Mutating a minibinder against an IPExxxVDY family protein

The target is an IPExxxVDY family protein from Flavobacteriaceae: MQAHKMLLDEVEEVDFKLIAIYANLEPYKMAFLLNRFLNLKLMRSRFDVDFNHKDVQAMYALFTYKDLANYRDYYLVSNKFKGKARKILNAGSLFLEEEVRPLEVNLIPQYKKVDFFLKIEENIEDQQVHQLVNLIGRIPQVQAAYKIHVDQLKSKQNLIFE

The starting binder, our first template, has 76 residues: MELTEEDKKELDKMDKYMKALRKLAKEGLLGPFSDEEIRRYGLPASLYKPENPEELKKQEKAREKARKIIEEIDKQ

This is the structural model for those sequences.
Amino acid sequence: MQAHKMLLDEVEEVDFKLIAIYANLEPYKMAFLLNRFLNLKLMRSRFDVDFNHKDVQAMYALFTYKDLANYRDYYLVSNKFKGKARKILNAGSLFLEEEVRPLEVNLIPQYKKVDFFLKIEENIEDQQVHQLVNLIGRIPQVQAAYKIHVDQLKSKQNLIFE
Amino acid sequence: MELTEEDKKELDKMDKYMKALRKLAKEGLLGPFSDEEIRRYGLPASLYKPENPEELKKQEKAREKARKIIEEIDKQ
């Protein structure tokens, strides 16, 4: 059992593949294009991905597809949330004044310019990831796509979806 | 790789759905949608919070209005 636990721990450290996507699209359009060109069935998750950042609770669109025939799970998630921050302007006044300003917060701060991530779990190998990256990069509305090496990711826990 | 005319029509329909549903949600007139409708059209999560039972009659008018808009878009 201990030998199996060591091997199992090593395998579990490489548990998903990740593709970054640059596309100036609303999430539902990105999901449609991936479904059309990659032959997927991504559907909007009932719940967004929620993160509490210091002054704002961010919500990121999540689409999921469980491909039972290929033993593979797909997750499309937005990397950008556009919210508003509030700042009290007049300390010491009897009237509070607030500044409301646009704020963009990333799910993965290491990759601020990425618009979407496609996470793929289970039965997926690097050669298949490269094929998907090539297909995504040919979508007319996609500016670029590339594989992210997950072991270089500092915020990996932010991509664990329930 | 090029979008077909059918693909462009479907994207146009999705844009019209999202615009109409956001307007209805902003006015508080959006009634309950099925889980399938929400998932298929990629609606924001705030649109499908569980319906309060006491809100059913209040939502009936909003649901009928939304259904008519969806039917008009589907006919295009």
């Amino acid at each position: 059992m201990q030998a199996h636990k060591m091997l199992l721990d090593e395998v579990e450290e490489v548990d998903f593949k990740l593709i970054a996507i640059y596309a100036n699209l609303e999430p539902y359009k990105m999901a449609f294009l991936l479904n059309r060109f990659l032959n997927l069935k991504l559907m909007r998750s009932r719940f967004d991905v929620d993160f509490n950042h210091k002054d704002v609770q961010a919500m990121y669109a999540l689409f999921t597809y469980k491909d039972l025939a290929n033993y593979r799970d797909y997750y499309l998630v937005s990397n950008k949330f556009k919210g508003k921050a509030r700042k009290i302007l007049n300390a010491g006044s009897l009237f509070l004044e607030e500044e409301v300003r646009p704020l963009e917060v990333n799910l993965i701060p290491q990759y601020k310019k990425v618009d979407f991530f496609l996470k793929i779990e289970e039965n997926i190998e690097d050669q298949q990831v490269h094929q998907l990256v090539n297909l995504i990069g040919r979508i007319p509305q996609v500016q670029a796509a590339y594989k992210i090496h997950v072991d270089q990711l500092k915020s990996k826990q932010n991509l664990i979806f329930e | 790789m090029e979008l077909t005319e059918e693909d462009k029509k479907e994207l146009d329909k999705m844009d019209k759905y999202m615009k109409a549903l956001r307007k209805l949600a902003k006015e508080g007139l959006l009634g309950p949608f099925s889980d399938e409708e929400i998932r298929r059209y990629g609606l924001p999560a705030s649109l499908y919070k569980p319906e309060n039972p006491e809100e059913l009659k209040k939502q009936e008018k909003a649901r009928e209005k939304a259904r008519k808009i969806i039917e008009e878009i589907d006919k295009q």

All structures and binding effects here are computed predictions, not experimental findings.

1. Binder E10 rests on target F32, and P44 grazes target R44. Does the E10->L, P44->D variant lose affinity? Yes, predicted affinity is lost, and the template stays. The variant cannot be placed reliably, so contacts offer no explanation.

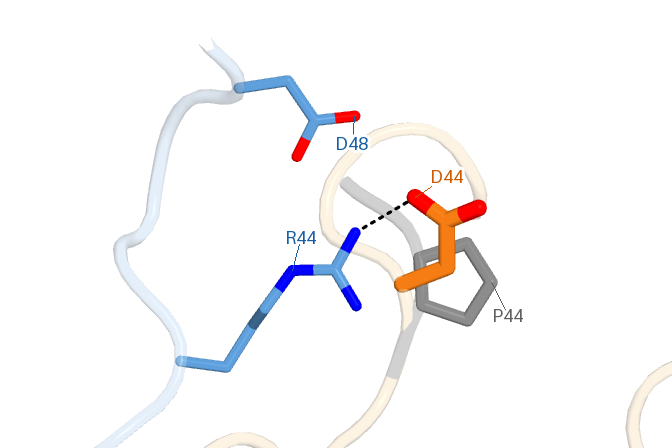
P44->D near target R44 and D48, with the old side chain gray, the new one orange and target residues blue. Throughout, dashed lines are the polar contacts of just the one model drawn; the description keeps to bonds found in a majority of the models.

2. R22 forms a salt bridge with target E26, Y41 brushes target Y28, and Y48 hydrogen-bonds to the backbone of target R46. Tighter or looser binding after R22->A, Y41->H and Y48->V? Looser, by prediction. No dependable pose emerges, perhaps because two polar links are removed together.

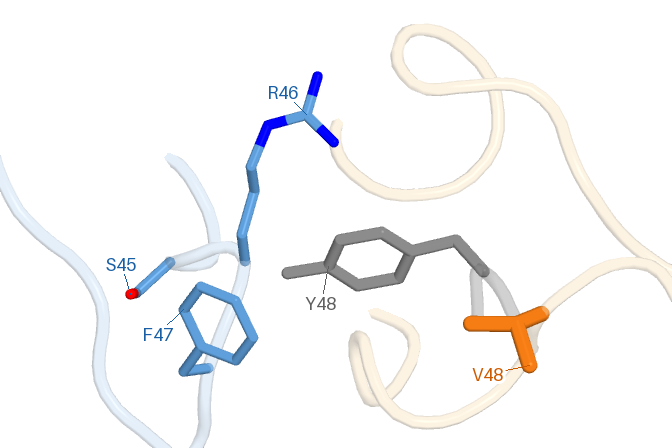
Y48->V beside target S45, R46 and F47.

3. M1 lies against target F37, R138 and I139, M18 meets target Y28, and the backbone of G42 hydrogen-bonds to target R44. What is the net effect of M1->Q, M18->I and G42->A? A large predicted gain, making this the template. Q1 keeps target F37 and I18 keeps target Y28, while A42 has no lasting contact. The binder shifts, bringing L3 onto target L33 and L11 onto target K29, though R22 loses its salt bridge. Better seating may explain the gain, but no single mutation can yet claim it.

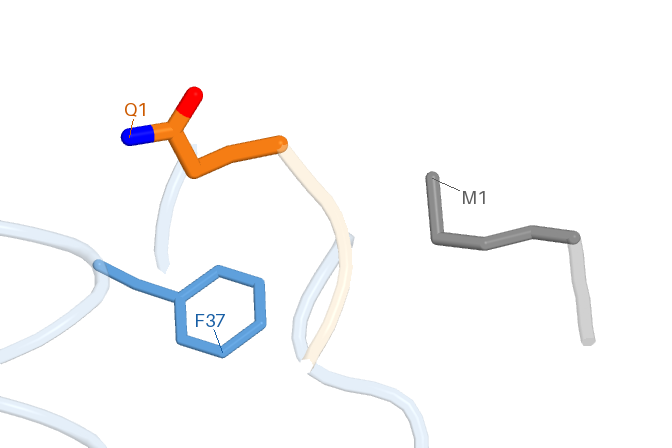
M1->Q near target F37, with the old binder overlaid on the new pose.

4. L3 nestles against target L33 and F37, while D7 touches target F32 and pairs with target R36. Do L3->W and D7->Y reduce affinity? Yes, predicted affinity drops sharply, leaving no trustworthy pose. Tyrosine cannot replace the salt bridge, and both rings may crowd the site.

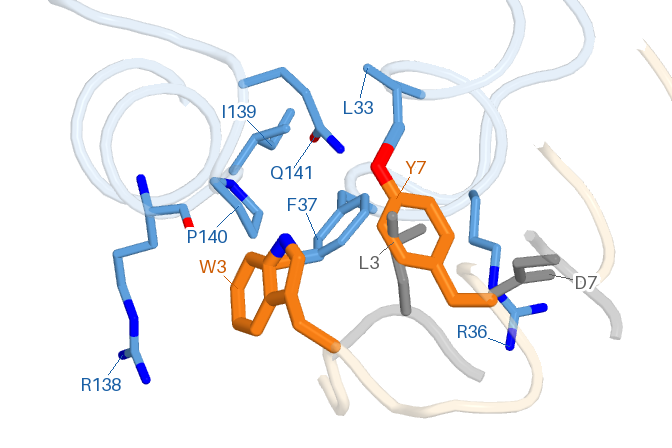
D7->Y and L3->W near target L33, R36 and F37.

5. D7 pairs with target R36, while loop residue E51 has no regular partner. Is the effect of D7->E and E51->S positive, negative or null? Roughly null in the prediction, so the template stays. E7 loses target F32 but keeps the salt bridge, which may suffice here. S51 skims target R46, which loses its bridge to binder E55.

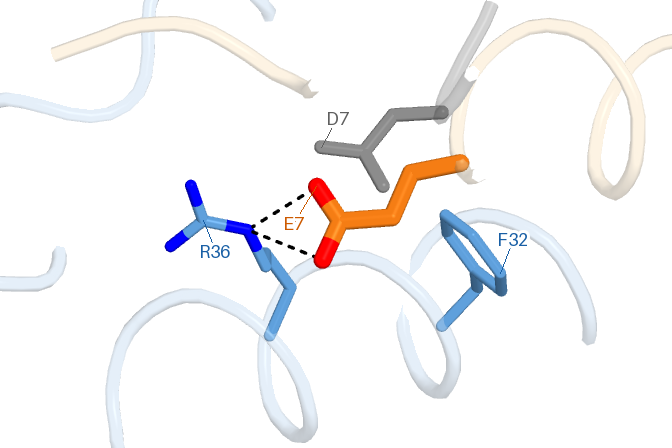
D7->E beside target F32 and R36.

6. In the first helix, E10 and L11 both touch target F32, and L11 also meets target K29. Imagine the template with E10->W and L11->I: how would affinity compare? It is predicted to be far lower. The pose is uncertain, but a bulky ring or branching near the backbone may fit poorly here.

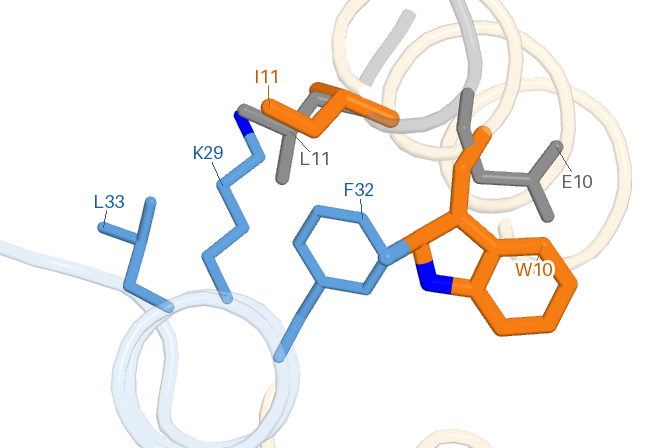
L11->I and E10->W near target K29, F32 and L33.

7. I18 contacts target Y28, S46 lightly touches target L42 and M43, and E51 lacks a steady partner. Does the I18->M, S46->G, E51->S variant lose affinity? Yes, the predicted loss is large. Contacts at 18 and 46 persist, S51 grazes target R46, and R22 regains its salt bridge as E55 loses its own. Since E51->S was tolerated in round 5, one suspect is glycine loosening the loop.

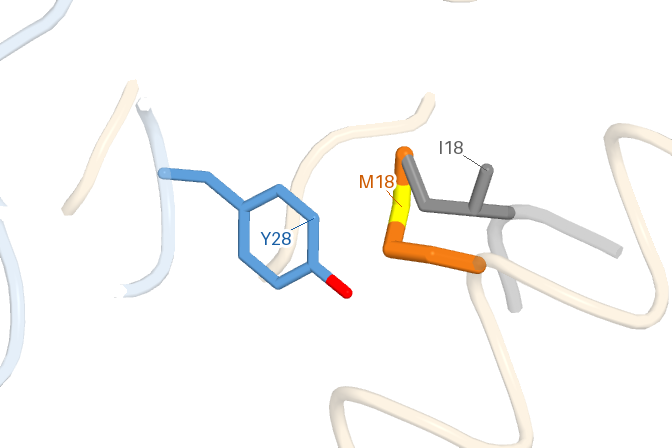
I18->M beside target Y28.

8. L11 sits against target K29 and F32, I18 against target Y28, and E55 pairs with target R46. Tighter or looser after L11->I, I18->Y and E55->K? Much looser, the model says, with no reliable placement. Lysine may repel the arginine, and L11->I again accompanies a loss.

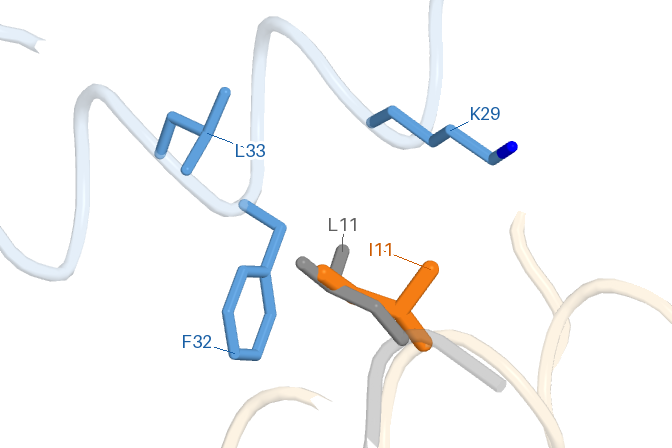
L11->I near target K29, F32 and L33.

9. L3 touches target L33 and F37, L43 leans on target Y28 and R44, and S46 skims target L42 and M43. What is the net effect of L3->F, L43->Q and S46->G? A large predicted loss. F3 adds target P140, but Q43 makes only glancing contacts, and binder R40 lets go of target R44 and S45. A more polar, flexible loop probably sits less well.

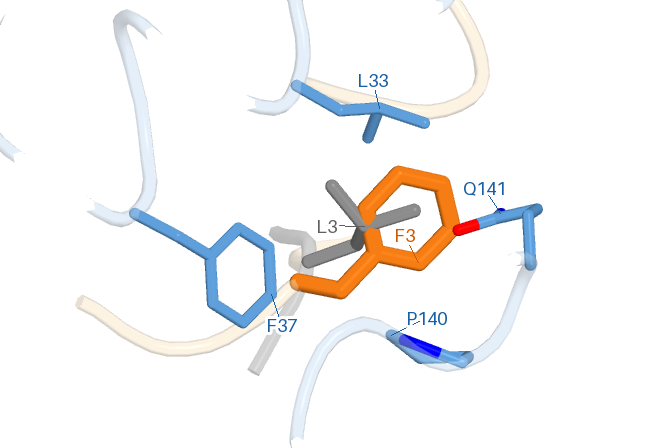
L3->F among target L33, F37, P140 and Q141.

10. E10 meets target F32, S46 brushes target L42 and M43, and L47 shares a backbone-to-backbone hydrogen bond with target R44. Do E10->I, S46->G and L47->N reduce affinity? Yes, computed affinity falls steeply. Without a credible pose the cause is unclear, though S46->G recurs.

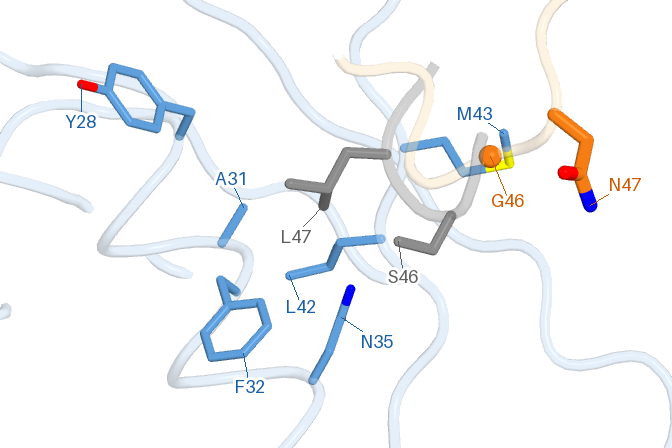
L47->N and S46->G overlaid on the earlier pose, near target Y28, F32, L42 and M43.

11. Q1 rests on target F37, and I18 on target Y28. Is the effect of Q1->M and I18->M positive, negative or null? Positive, by prediction, and this becomes the template. Both methionines keep those partners, and their flexible, nonpolar chains may suit aromatic rings. R22 regains target E26, and E51 replaces E55 in pairing with target R46. Only G42->A now separates the template from the start.

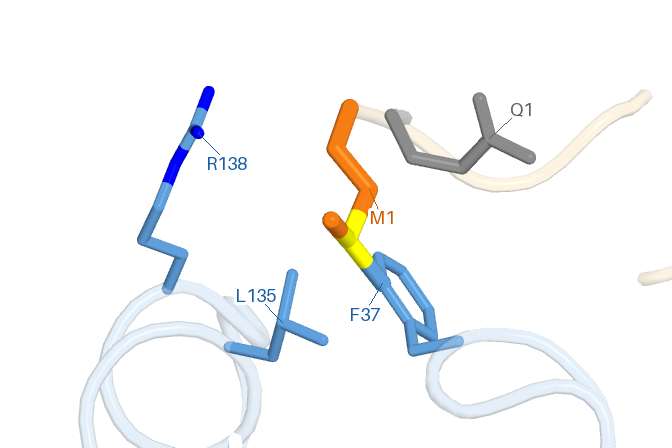
Q1->M near target F37, L135 and R138.

12. L3 touches target L33 and F37, and L47 bonds to the backbone of target R44. R40 lies along target R44 and R46, hydrogen-bonds to the target backbone at S45 and R46, and pairs with target D48. How would a version with L3->F, R40->L and L47->A compare? Its expected affinity is far lower. F3 trades target F37 for P140, while L40 and A47 make no stable contact. Losing the arginine's polar network is a likely cost.

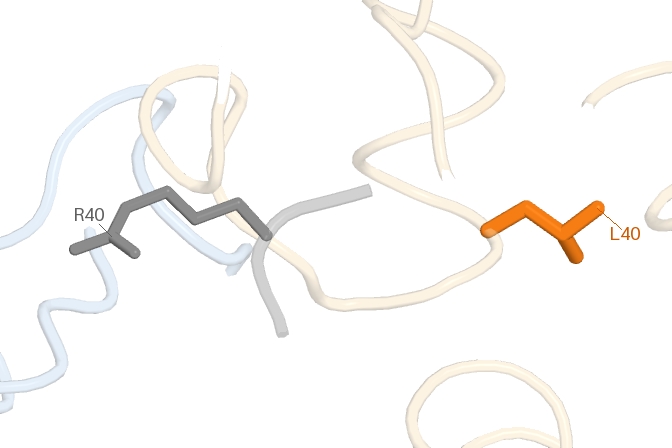
R40->L, with the old binder overlaid on the new pose and no target residue close enough to draw.

13. L11 contacts target K29 and F32, E36 sits near the like-charged target D48, and Y48 rests on target R44. Does the L11->W, E36->K, Y48->I variant lose affinity? Yes, heavily, in the prediction. W11 adds target L33, but K36 and I48 find no steady partner. The pose shifts and R40 leaves target R44, possibly to accommodate tryptophan's bulk.

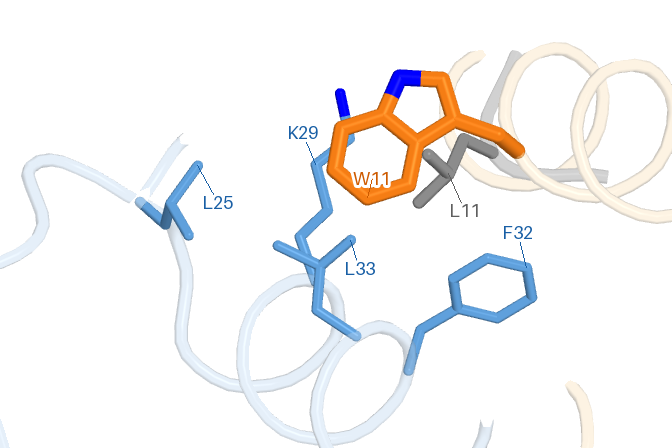
L11->W among target L25, K29, F32 and L33.

14. M14 spans target Y28 and F32, A45 grazes target M43, and L47 bonds to the backbone of target R44. Tighter or looser after M14->W, A45->M and L47->Y? Far looser, as modelled. M45 reaches target Y28, A31, F32 and F63 and takes over the backbone bond, while Y47 meets target M43. But W14 loses target F32, L11 loses target K29 and R40 loses target R44, suggesting that the new contacts displace more useful ones.

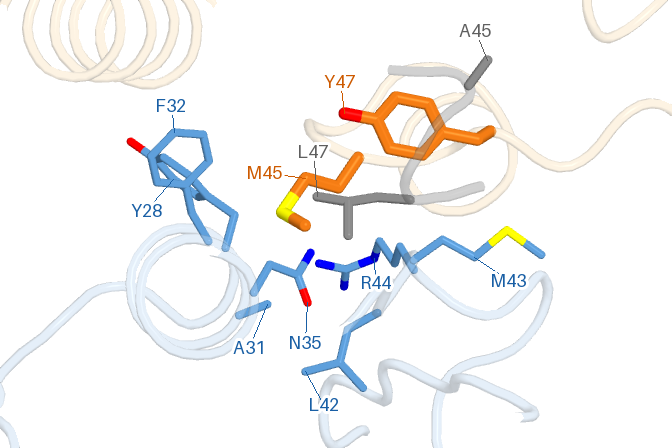
A45->M and L47->Y near target Y28, F32, M43 and R44, with the old binder overlaid on the new pose.

15. D7 touches target F32 and pairs with target R36, while K61, in the third helix, has no consistent contact. What is the net effect of D7->E and K61->A? A large predicted loss, with the pose unresolved. Glutamate was tolerated in round 5, so the changed template or the accompanying mutation may matter.

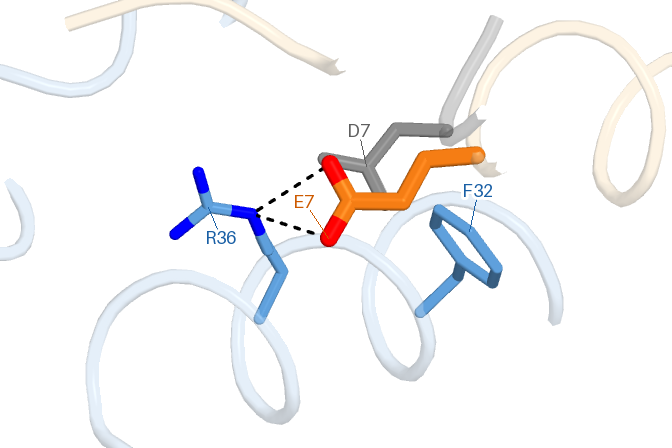
D7->E near target F32 and R36.

16. D7 holds target F32 and R36, and S46 just reaches target L42 and M43. Do D7->E and S46->G reduce affinity? Yes, predicted affinity falls greatly, and no convincing pose remains. Every variant carrying S46->G has fared badly, which suggests a cost to loop flexibility, though none isolates it.

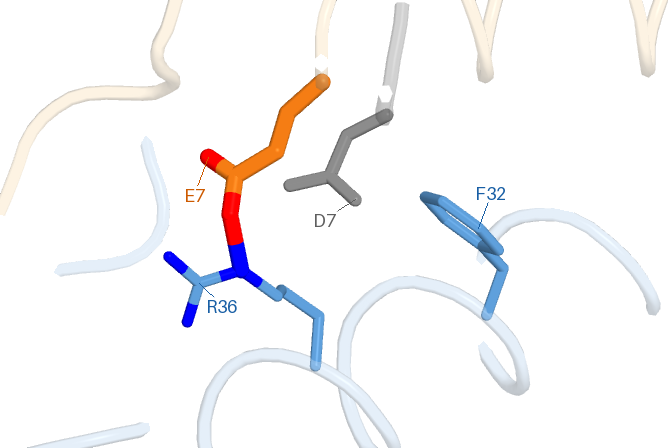
D7->E alongside target F32 and R36.

17. M14 spans target Y28 and F32, K49 brushes target M43, and E51 pairs with target R46. Is the effect of M14->F, K49->M and E51->A positive, negative or null? Strongly negative, by prediction. M49 settles against target M43, but F14 loses target F32, M18 loses target Y28, and A51 touches target R46 without a salt bridge. Both the stiff ring and the missing charge may contribute.

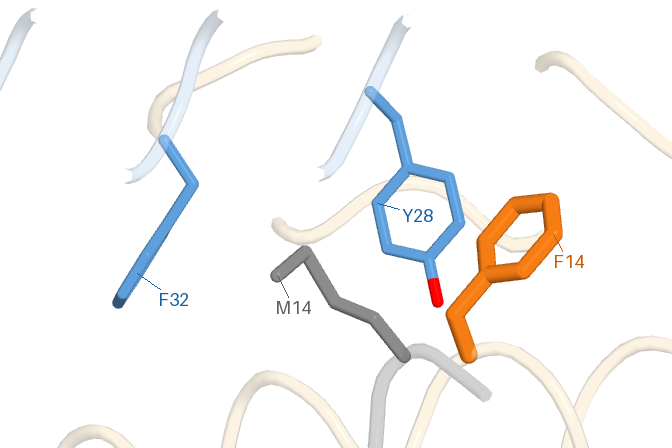
M14->F beside target Y28 and F32.

18. T4 skims target R36, and M14 lies against target Y28 and F32. Imagine changing only T4->K and M14->L: how would affinity compare? It is computed to be much lower. K4 has no steady contact, L14 keeps both rings, and E55 gains a bridge to target R46. These contacts do not explain the loss.

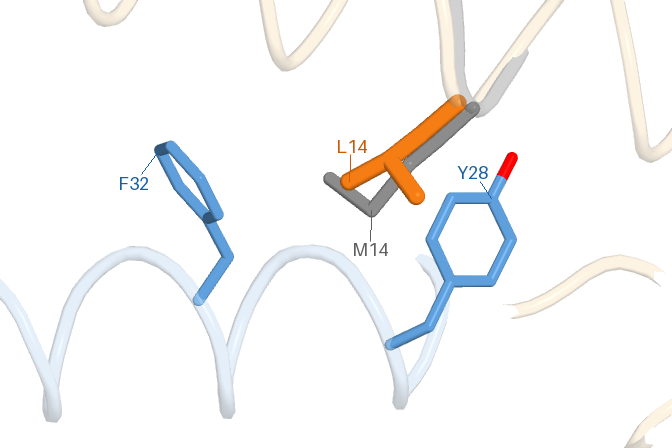
M14->L beside target Y28 and F32.

19. Y17 has no regular target contact, and R39 leans on target R44. Does the Y17->I, R39->H variant lose affinity? Yes, the predicted loss is large. I17 still lacks a partner, H39 meets target M43, and the binder shifts. F33, D35 and I38 pick up target R46, but R40 loses target R44 and S45, apparently a poor exchange.

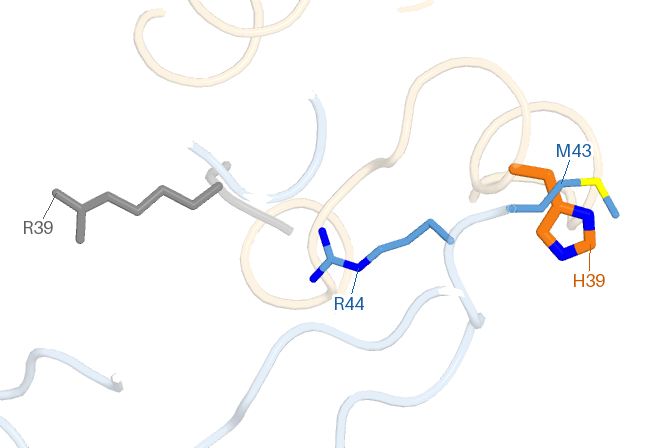
R39->H near target M43 and R44, with the old binder overlaid on the new pose.

The best design is the template from round 11: MELTEEDKKELDKMDKYMKALRKLAKEGLLGPFSDEEIRRYALPASLYKPENPEELKKQEKAREKARKIIEEIDKQ

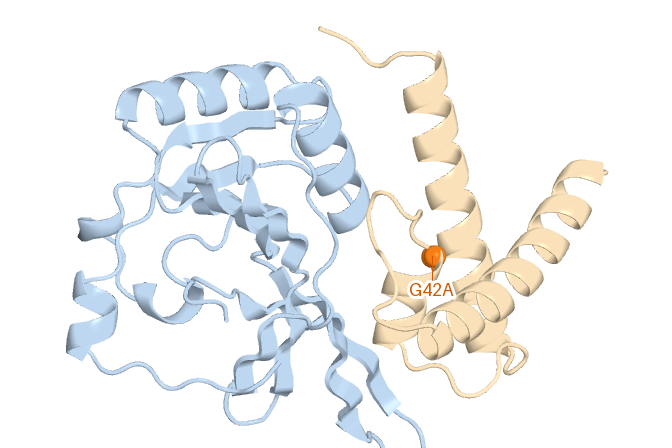
The final complex, with the target pale blue, the binder pale orange and the side chain that differs from the start as orange spheres.

This design is predicted to bind far better than the start, and G42->A is the only difference. Alanine makes no steady target contact, so it may act by firming up the end of the second helix and positioning its neighbours.

The predictions favor nonpolar binder side chains along the target's helical face: M1 and L3 at target F37, L11 at target K29 and F32, M14 across target Y28 and F32, and M18 at target Y28. Complementary charges flank them, with D7, D15 and R22 pairing with target R36, K29 and E26, respectively. Along the target loop from R44 to D48, they favor arginine at binder position 40, leucine at 43, the backbone bond from L47 and an acidic residue near target R46, with alanine nearby at 42.

They disfavor larger aromatics at binder positions 3, 11 and 14, glycine at 46, and changes that pull R40 off the target loop. Those mutations always came with others, so each warning is an inference.